The target is a ricin-type beta-trefoil lectin domain protein from Streptomyces, and the sequence may cover only one domain: MKTFSRTTTVVATGATALAFGVTLLGPAEPASADSLIWRIQSVTTGKCLQWNGLNKNVTLAKCAKKYSQYWGAEGTQVANLENILGGYCLDAPKTREKPPVGRGCYAAGAIMMNDKRLNHKTYMAGRLSYFKVVNGKVICGKRPKSLKTMTWKLIP

The site combines the target's extended N-terminal segment with a patch of aliphatic and aromatic residues further along the chain. The starting design is a 93-residue minibinder: MIKRVILIVQKPDGTLAYLKVRPEDVLQADDDPDVYMVIVSRDDFRELIPPGEPEERNANILFDGDIVVPLVVRIEKVEPSGDDVNLYASVVR

Predicted complex (target, then binder):
Amino acid sequence: MKTFSRTTTVVATGATALAFGVTLLGPAEPASADSLIWRIQSVTTGKCLQWNGLNKNVTLAKCAKKYSQYWGAEGTQVANLENILGGYCLDAPKTREKPPVGRGCYAAGAIMMNDKRLNHKTYMAGRLSYFKVVNGKVICGKRPKSLKTMTWKLIP
Amino acid sequence: MIKRVILIVQKPDGTLAYLKVRPEDVLQADDDPDVYMVIVSRDDFRELIPPGEPEERNANILFDGDIVVPLVVRIEKVEPSGDDVNLYASVVR
């Protein structure tokens, strides 16, 4: 019979014993084992997408474990957890070559992500634009010549 | 010090449900640090997992304190307990 006590400390550990997941190669399943929420890291800069408030530009900032940098898929949208209760989303503006903006989800467009597994590379796109890095800043616009600048990674 | 806990569950339609949980209602098994029990009201449980939907599912127990820790778990068992429900969840590796 198990007994339970109040949780006072949580260890934030990612990759574990798995270790010898030599089996690796992806035991098909875990498709799901991944987190429902993640930080979105730029491959070229190592920085993470950060919510800065409603109707404010979303920016790249040093990765940190805080709500403004945690996002999750909400159907076809990407929600930010700053408010905890949902309702705030990442939006790629209709005008190209502009930064993404934080908006209420009712006003935010769909964001396509081709891979939502932790630690895998992914691309992110709005209806008319790709999320890319230009001069150290996140911009939504035309496909860049170098795909690395539009490559992101979801991290824990 | 844990200040807040949010249980995050994926609904069948792919969207997320969020439930604020009191820190004192999140318990850890004494003999297995990967096993948690989360106590929620029956009303909150039905909004989180509607009747007729599978109860076993992936989730996050998000602990908020000095930093955010979005623990990845799978809810594996649901146990009615008076006006509450005990959700048993295991850390996913």
């Amino acid at each position: 019979m198990k007994t339970f006590s109040r949780t006072t400390t949580v260890v934030a550990t990612g990759a574990t014993a798995l270790a010898f997941g030599v089996t690796l190669l992806g035991p098909a399943e875990p498709a799901s084992a991944d987190s429902l929420i993640w930080r979105i890291q730029s491959v070229t800069t190592g920085k993470c997408l950060q919510w800065n408030g409603l109707n404010k530009n979303v920016t790249l900032a040093k990765c940190a474990k805080k709500y403004s940098q945690y996002w999750g898929a909400e159907g076809t949208q990407v929600a930010n957890l700053e408010n905890i209760l949902g309702g705030y989303c990442l939006d790629a503006p209709k005008t190209r070559e502009k930064p993404p903006v934080g908006r209420g989800c009712y006003a935010a467009g769909a964001i396509m992500m081709n891979d939502k597994r932790l630690n895998h590379k992914t691309y992110m796109a709005g209806r008319l634009s790709y999320f890319k890095v230009v001069n150290g800043k996140v911009i939504c616009g035309k496909r860049p010549k170098s795909l690395k600048t539009m490559t992101w990674k979801l991290i824990p | 010090m844990i200040k807040r806990v949010i249980l995050i569950v994926q609904k069948p339609d792919g969207t997320l449900a969020y439930l604020k949980v009191r820190p004192e209602d999140v318990l850890q098994a004494d003999d297995d640090p990967d096993v948690y029990m989360v106590i929620v009201s029956r009303d909150d449980f039905r909004e989180l997992i509607p009747p007729g939907e599978p109860e076993e599912r992936n989730a996050n127990i998000l602990f908020d304190g000095d930093i955010v820790v979005p623990l990845v778990v799978r809810i594996e068992k649901v146990e009615p307990s008076g006006d509450d429900v005990n959700l048993y969840a295991s850390v996913v590796r």

Every structure and effect described here comes from computation, with nothing measured experimentally. Replacements are always in the binder.

## Mutant 1

In p.Met37Lys + p.Val92Leu, the original methionine rests against target Phe4 and the loop valine against target Ala33. The pair is predicted to strengthen binding and is carried forward. Binder Lys37 still meets target Phe4, while binder Leu92 has no stable partner, so the contacts leave the gain unexplained.

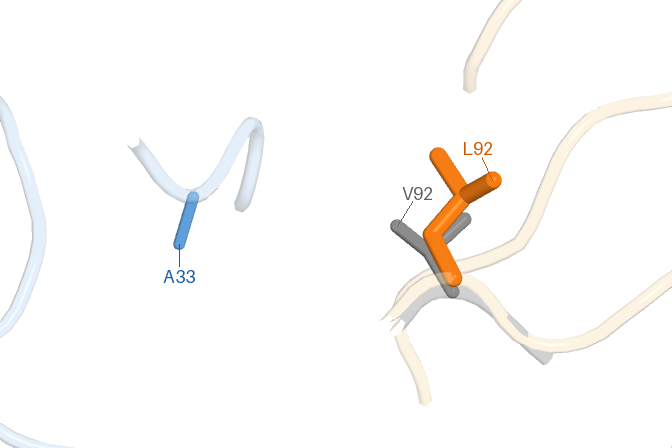
The p.Val92Leu replacement, with the old side chain gray, the new one orange and target Ala33 blue. Only one of the repeated predictions is pictured each time, with dashes for its possible hydrogen bonds; the text goes by what most predictions agree on, which may be fewer bonds.

## Mutant 2

The replacement p.Val69Ile enlarges a strand 6 residue touching target Val10. Predicted binding is essentially unchanged, and valine stays. Isoleucine keeps the same partner, suggesting that its extra carbon adds little.

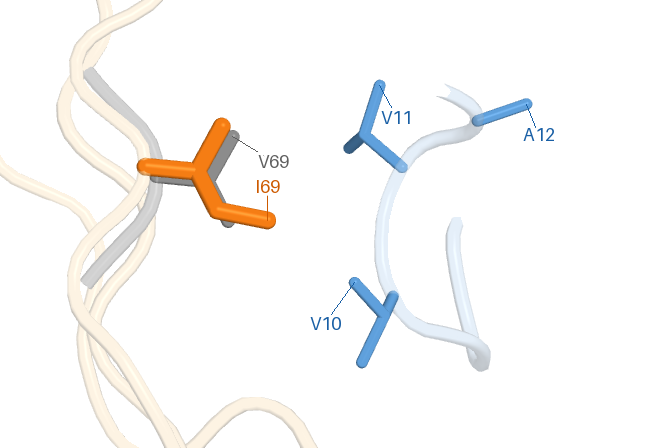
The p.Val69Ile replacement with target Val10, Val11 and Ala12.

## Mutant 3

On strand 6, p.Pro70Gln + p.Val72Ser replaces a proline lying against target Ile37 and Tyr70 and a valine against target Ser35. The predicted effect is negative. Glutamine hydrogen-bonds to target Ser35 and the Ile37 backbone but loses Tyr70, and the new serine only grazes the target. The added bonds may not repay the lost packing, and strand 2 also loses hydrogen bonds to target Glu74 and Gly75.

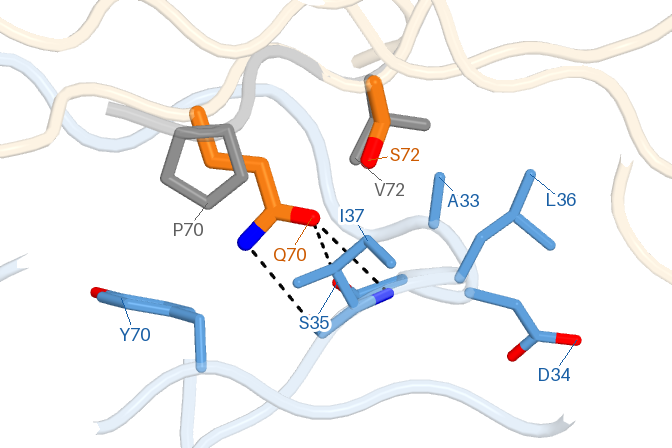
The p.Pro70Gln + p.Val72Ser pair near target Ser35, Ile37 and Tyr70, with the old binder overlaid on the new pose.

## Mutant 4

Before p.Thr15Ser + p.Leu27Glu, the threonine touches target Glu74, and the strand 3 leucine covers target Phe4, Ser5 and Arg6. This mutant is predicted to weaken binding greatly. The pose shifts, serine makes only glancing contact, and glutamate finds no lasting partner. Losing leucine's nonpolar surface is a plausible cause, though it is not tested alone.

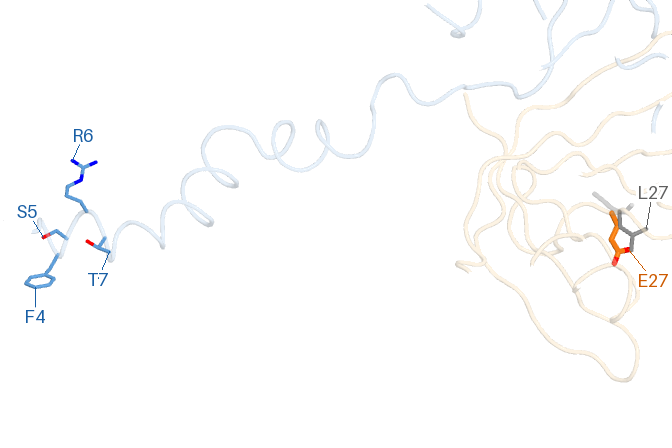
The p.Leu27Glu replacement with target Phe4 through Thr7.

## Mutant 5

With p.Lys37Tyr + p.Arg93Gln, the binder exchanges a lysine against target Phe4 and a terminal arginine that skims target Thr13. Binding is predicted to weaken. Tyrosine retains target Phe4, and glutamine brushes target Leu18 and Ala33. These contacts offer no clear reason.

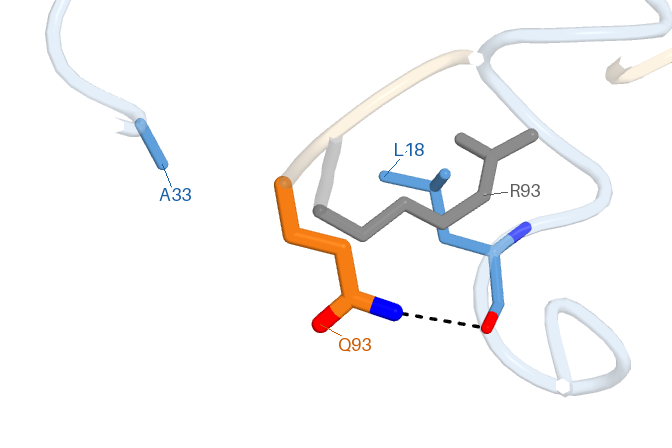
The p.Arg93Gln replacement near target Leu18 and Ala33, with the old binder overlaid on the new pose.

## Mutant 6

In p.Phe63Tyr + p.Pro70Gly, the strand 5 phenylalanine starts against target Thr7 and Val10, and the proline against target Ile37 and Tyr70. The predicted effect is strongly negative. The binder cannot be placed reliably. Glycine removes proline's packing surface and rigidity, and tyrosine's hydroxyl may be costly to bury, so either could contribute.

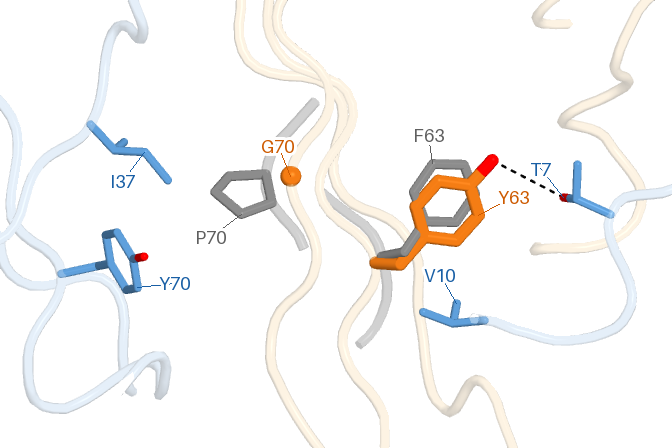
The p.Phe63Tyr + p.Pro70Gly pair with target Thr7, Val10, Ile37 and Tyr70.

## Mutant 7

The single replacement p.Val72Ala trims the side chain beside target Ser35. It is predicted to strengthen binding and joins the best design so far. Alanine keeps that contact, binder Asp64 regains a hydrogen bond to target Tyr67, and binder Leu92 reaches target Asp34, although some strand 1 packing is lost. A smaller nonpolar residue may let the surfaces settle together more easily.

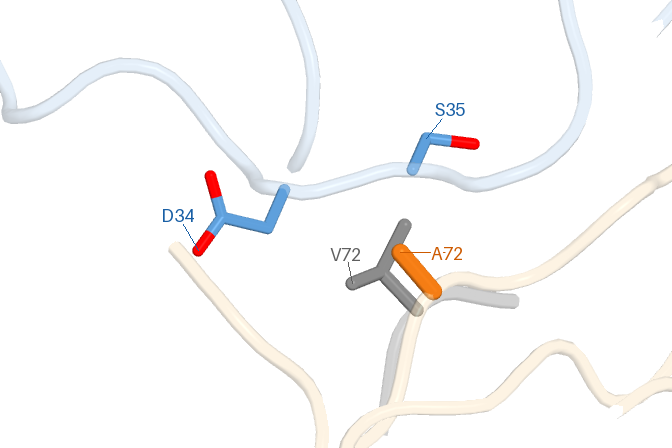
The p.Val72Ala replacement with target Asp34 and Ser35.

## Mutant 8

The set p.Leu16Arg + p.Pro70Lys + p.Ala72Val alters a strand 2 leucine against target Leu36, Gly72 and Ala73, the proline against target Ile37 and Tyr70, and the alanine beside target Ser35. Much weaker binding is predicted, with no dependable arrangement of the complex. Long, charged side chains probably suit these nonpolar contacts poorly, and valine undoes the preceding replacement.

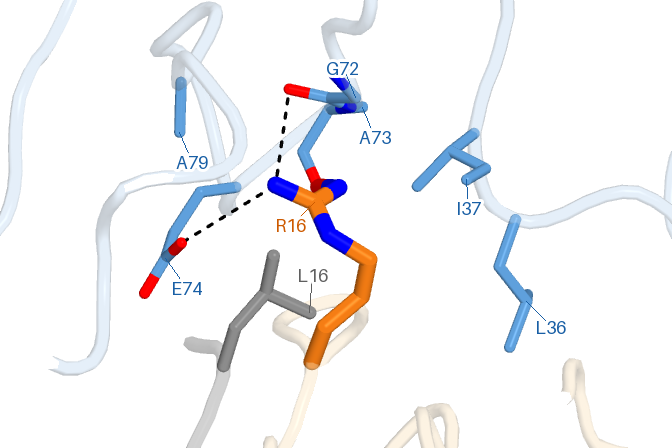
The p.Leu16Arg replacement with target Leu36, Gly72 and Ala73.

## Mutant 9

In p.Arg4Leu + p.Ile8Leu + p.Asn60Tyr, the outgoing arginine and isoleucine touch target Ile84 and Ile37, respectively, while the asparagine hydrogen-bonds to target Ser35 and the Leu36 backbone. The set is predicted to weaken binding sharply. No trustworthy pose emerges. Bulky tyrosine may be unable to reproduce asparagine's bonds, but its share of the loss is unknown.

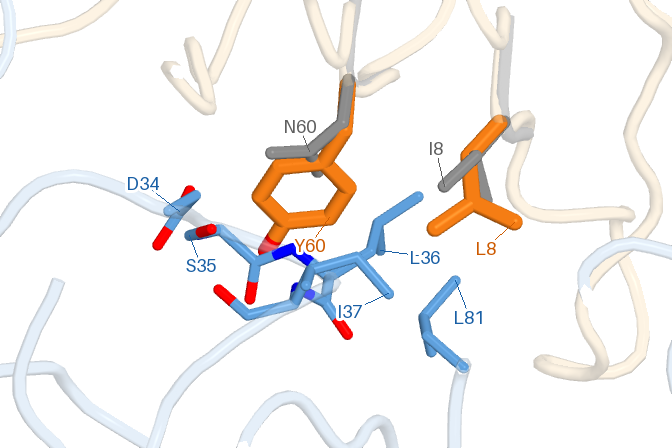
The p.Ile8Leu + p.Asn60Tyr replacements near target Ser35, Leu36 and Ile37, with the mutant overlaid on the earlier pose.

## Mutant 10

The set p.Gln10Glu + p.Asn58Asp + p.Asp64Lys changes a glutamine touching target Leu36, an asparagine hydrogen-bonded to target Asp34 and an aspartate hydrogen-bonded to target Tyr67. A large negative effect is predicted. Packing against target Leu36 and Tyr67 persists, but both hydrogen bonds disappear. Binder Asp58 now sits near target Asp34, so charge repulsion probably contributes.

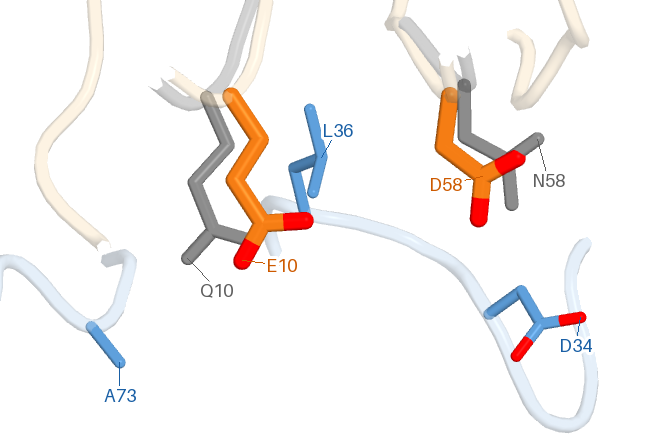
The p.Gln10Glu + p.Asn58Asp replacements with target Asp34, Leu36 and Ala73.

## Mutant 11

Here p.Val69Ile, at the contact with target Val10, recurs in the binder carrying Ala72. The predicted effect is about neutral, and valine is retained. Isoleucine additionally reaches target Ala12, apparently to little benefit.

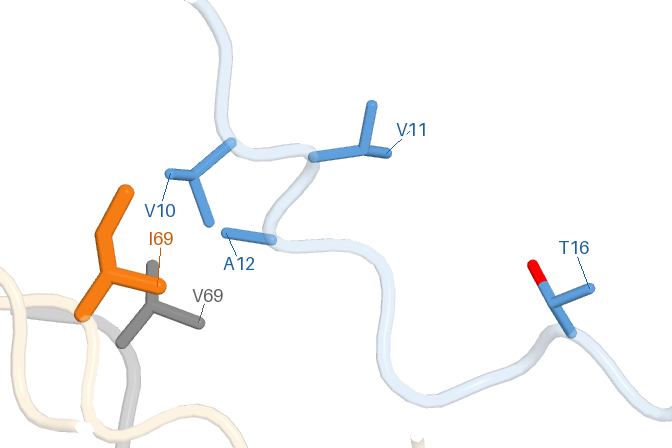
The p.Val69Ile replacement with target Val10, Ala12 and Thr16.

## Mutant 12

Aromatic rings arrive with p.Thr15Tyr + p.Val35Tyr + p.Leu62Phe, at positions touching target Glu74, Phe4 and Tyr67, respectively. Binding is predicted to weaken substantially. Each ring reaches further, with binder Phe62 adding target Ile37 and Tyr70, but binder Asp64 loses its hydrogen bond to target Tyr67. The added bulk may disturb the fit of neighbouring residues.

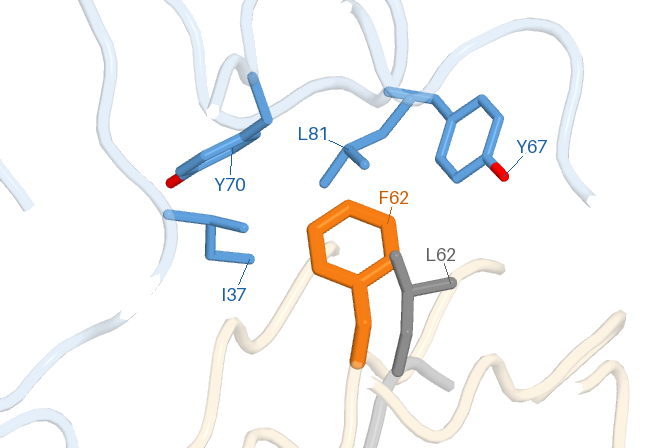
The p.Leu62Phe replacement with target Ile37, Tyr67 and Tyr70.

## Mutant 13

In p.Ile6Phe + p.Asp64Glu + p.Ile67Glu, the strand 1 isoleucine initially meets target Ile84, the aspartate hydrogen-bonds to target Tyr67, and the loop isoleucine meets target Lys65. The predicted effect is positive, and all three replacements are kept. Each retains its partner, and binder Val68 adds a hydrogen bond from its backbone to target Tyr70. Binder Glu67 may complement the target lysine's charge, although no salt bridge appears and no replacement can be credited separately.

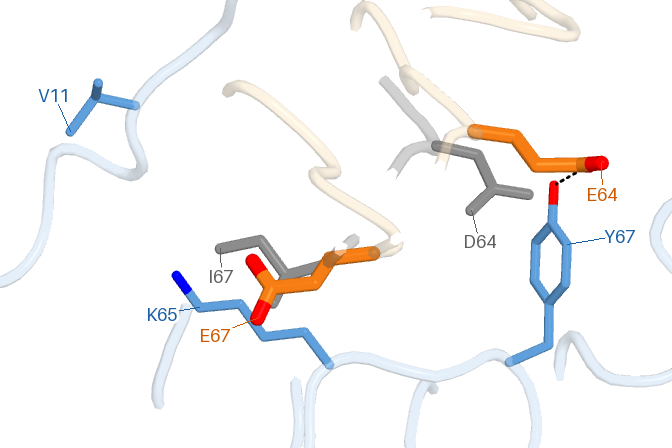
The p.Asp64Glu + p.Ile67Glu replacements with target Val11, Lys65 and Tyr67.

## Mutant 14

The set p.Ala29Arg + p.Ala59Phe + p.Glu64Ile replaces an alanine against target Phe4, another just reaching target Leu36, and the glutamate hydrogen-bonded to target Tyr67. It is predicted to weaken binding considerably. Arginine approaches the similarly charged target Lys2, phenylalanine has no consistent contact, and isoleucine touches target Tyr67 without the hydrogen bond. Repulsion and lost polar pairing may both matter.

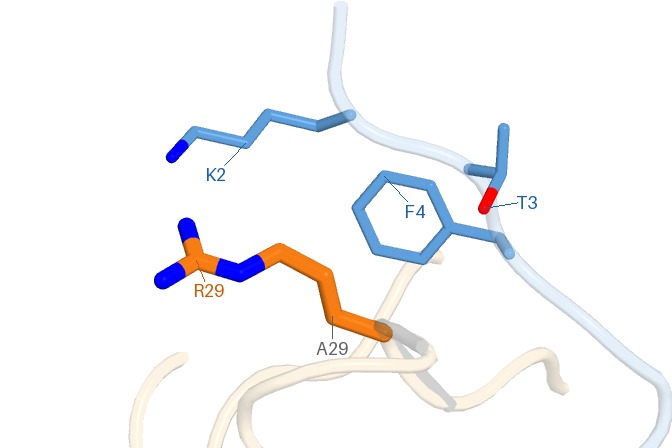
The p.Ala29Arg replacement with target Lys2, Thr3 and Phe4.

## Mutant 15

Before p.Thr15His + p.Val68Asp, the threonine touches target Glu74, and the strand 6 valine nestles against target Lys66, Tyr67 and Tyr70. The predicted effect is strongly negative. Histidine hydrogen-bonds to target Glu74 and aspartate to the target Tyr67 backbone, but binder position 68 loses target Tyr70. Placing a charge in this aromatic patch may cost more than the new bonds return.

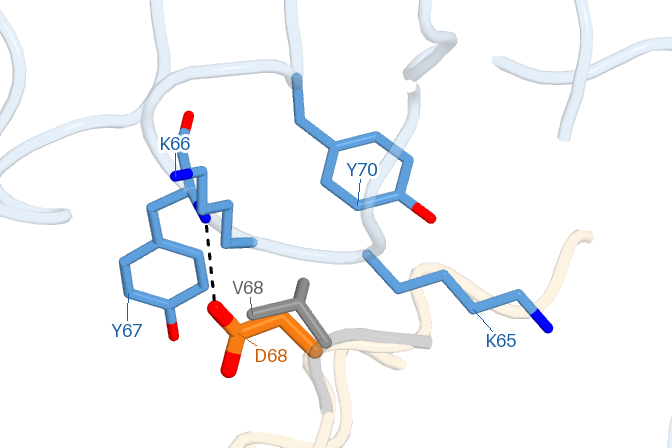
The p.Val68Asp replacement with target Lys65, Lys66, Tyr67 and Tyr70.

## The resulting design

Mutant 13 is the best overall and is predicted to bind far more strongly than the start. It carries p.Ile6Phe + p.Met37Lys + p.Asp64Glu + p.Ile67Glu + p.Val72Ala + p.Val92Leu: MIKRVFLIVQKPDGTLAYLKVRPEDVLQADDDPDVYKVIVSRDDFRELIPPGEPEERNANILFEGDEVVPLAVRIEKVEPSGDDVNLYASVLR

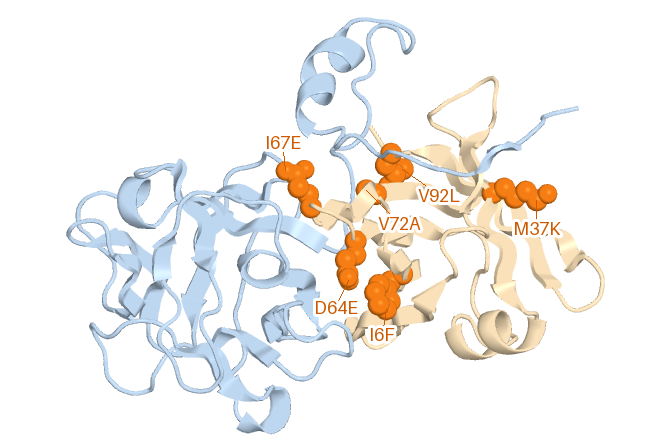
The final complex, with the target pale blue, the binder pale orange and replaced side chains as orange spheres.

## What the predictions favor

In the confidently modelled interface, binder Gly14, Val26, Gln28, Asp30 and Val68 pair with the target backbone. Around them, the predictions favor nonpolar binder residues: Leu27 at target Phe4, Leu16 at target Leu36, and Leu62, Val68 and Pro70 across target Ile37, Tyr67 and Tyr70. Alanine is preferred to valine at binder position 72, the only gain isolated by a single replacement. The other preferences are inferred from combinations.

Favored polar contacts join binder Asn58 to target Asp34, binder Asn60 to target Ser35, and an acidic binder residue 64 to target Tyr67. The predictions argue against replacing binder Pro70, adding charge at binder positions 16, 27 or 68, placing like charges beside target Lys2 or Asp34, and crowding the interface with several new aromatic rings at once.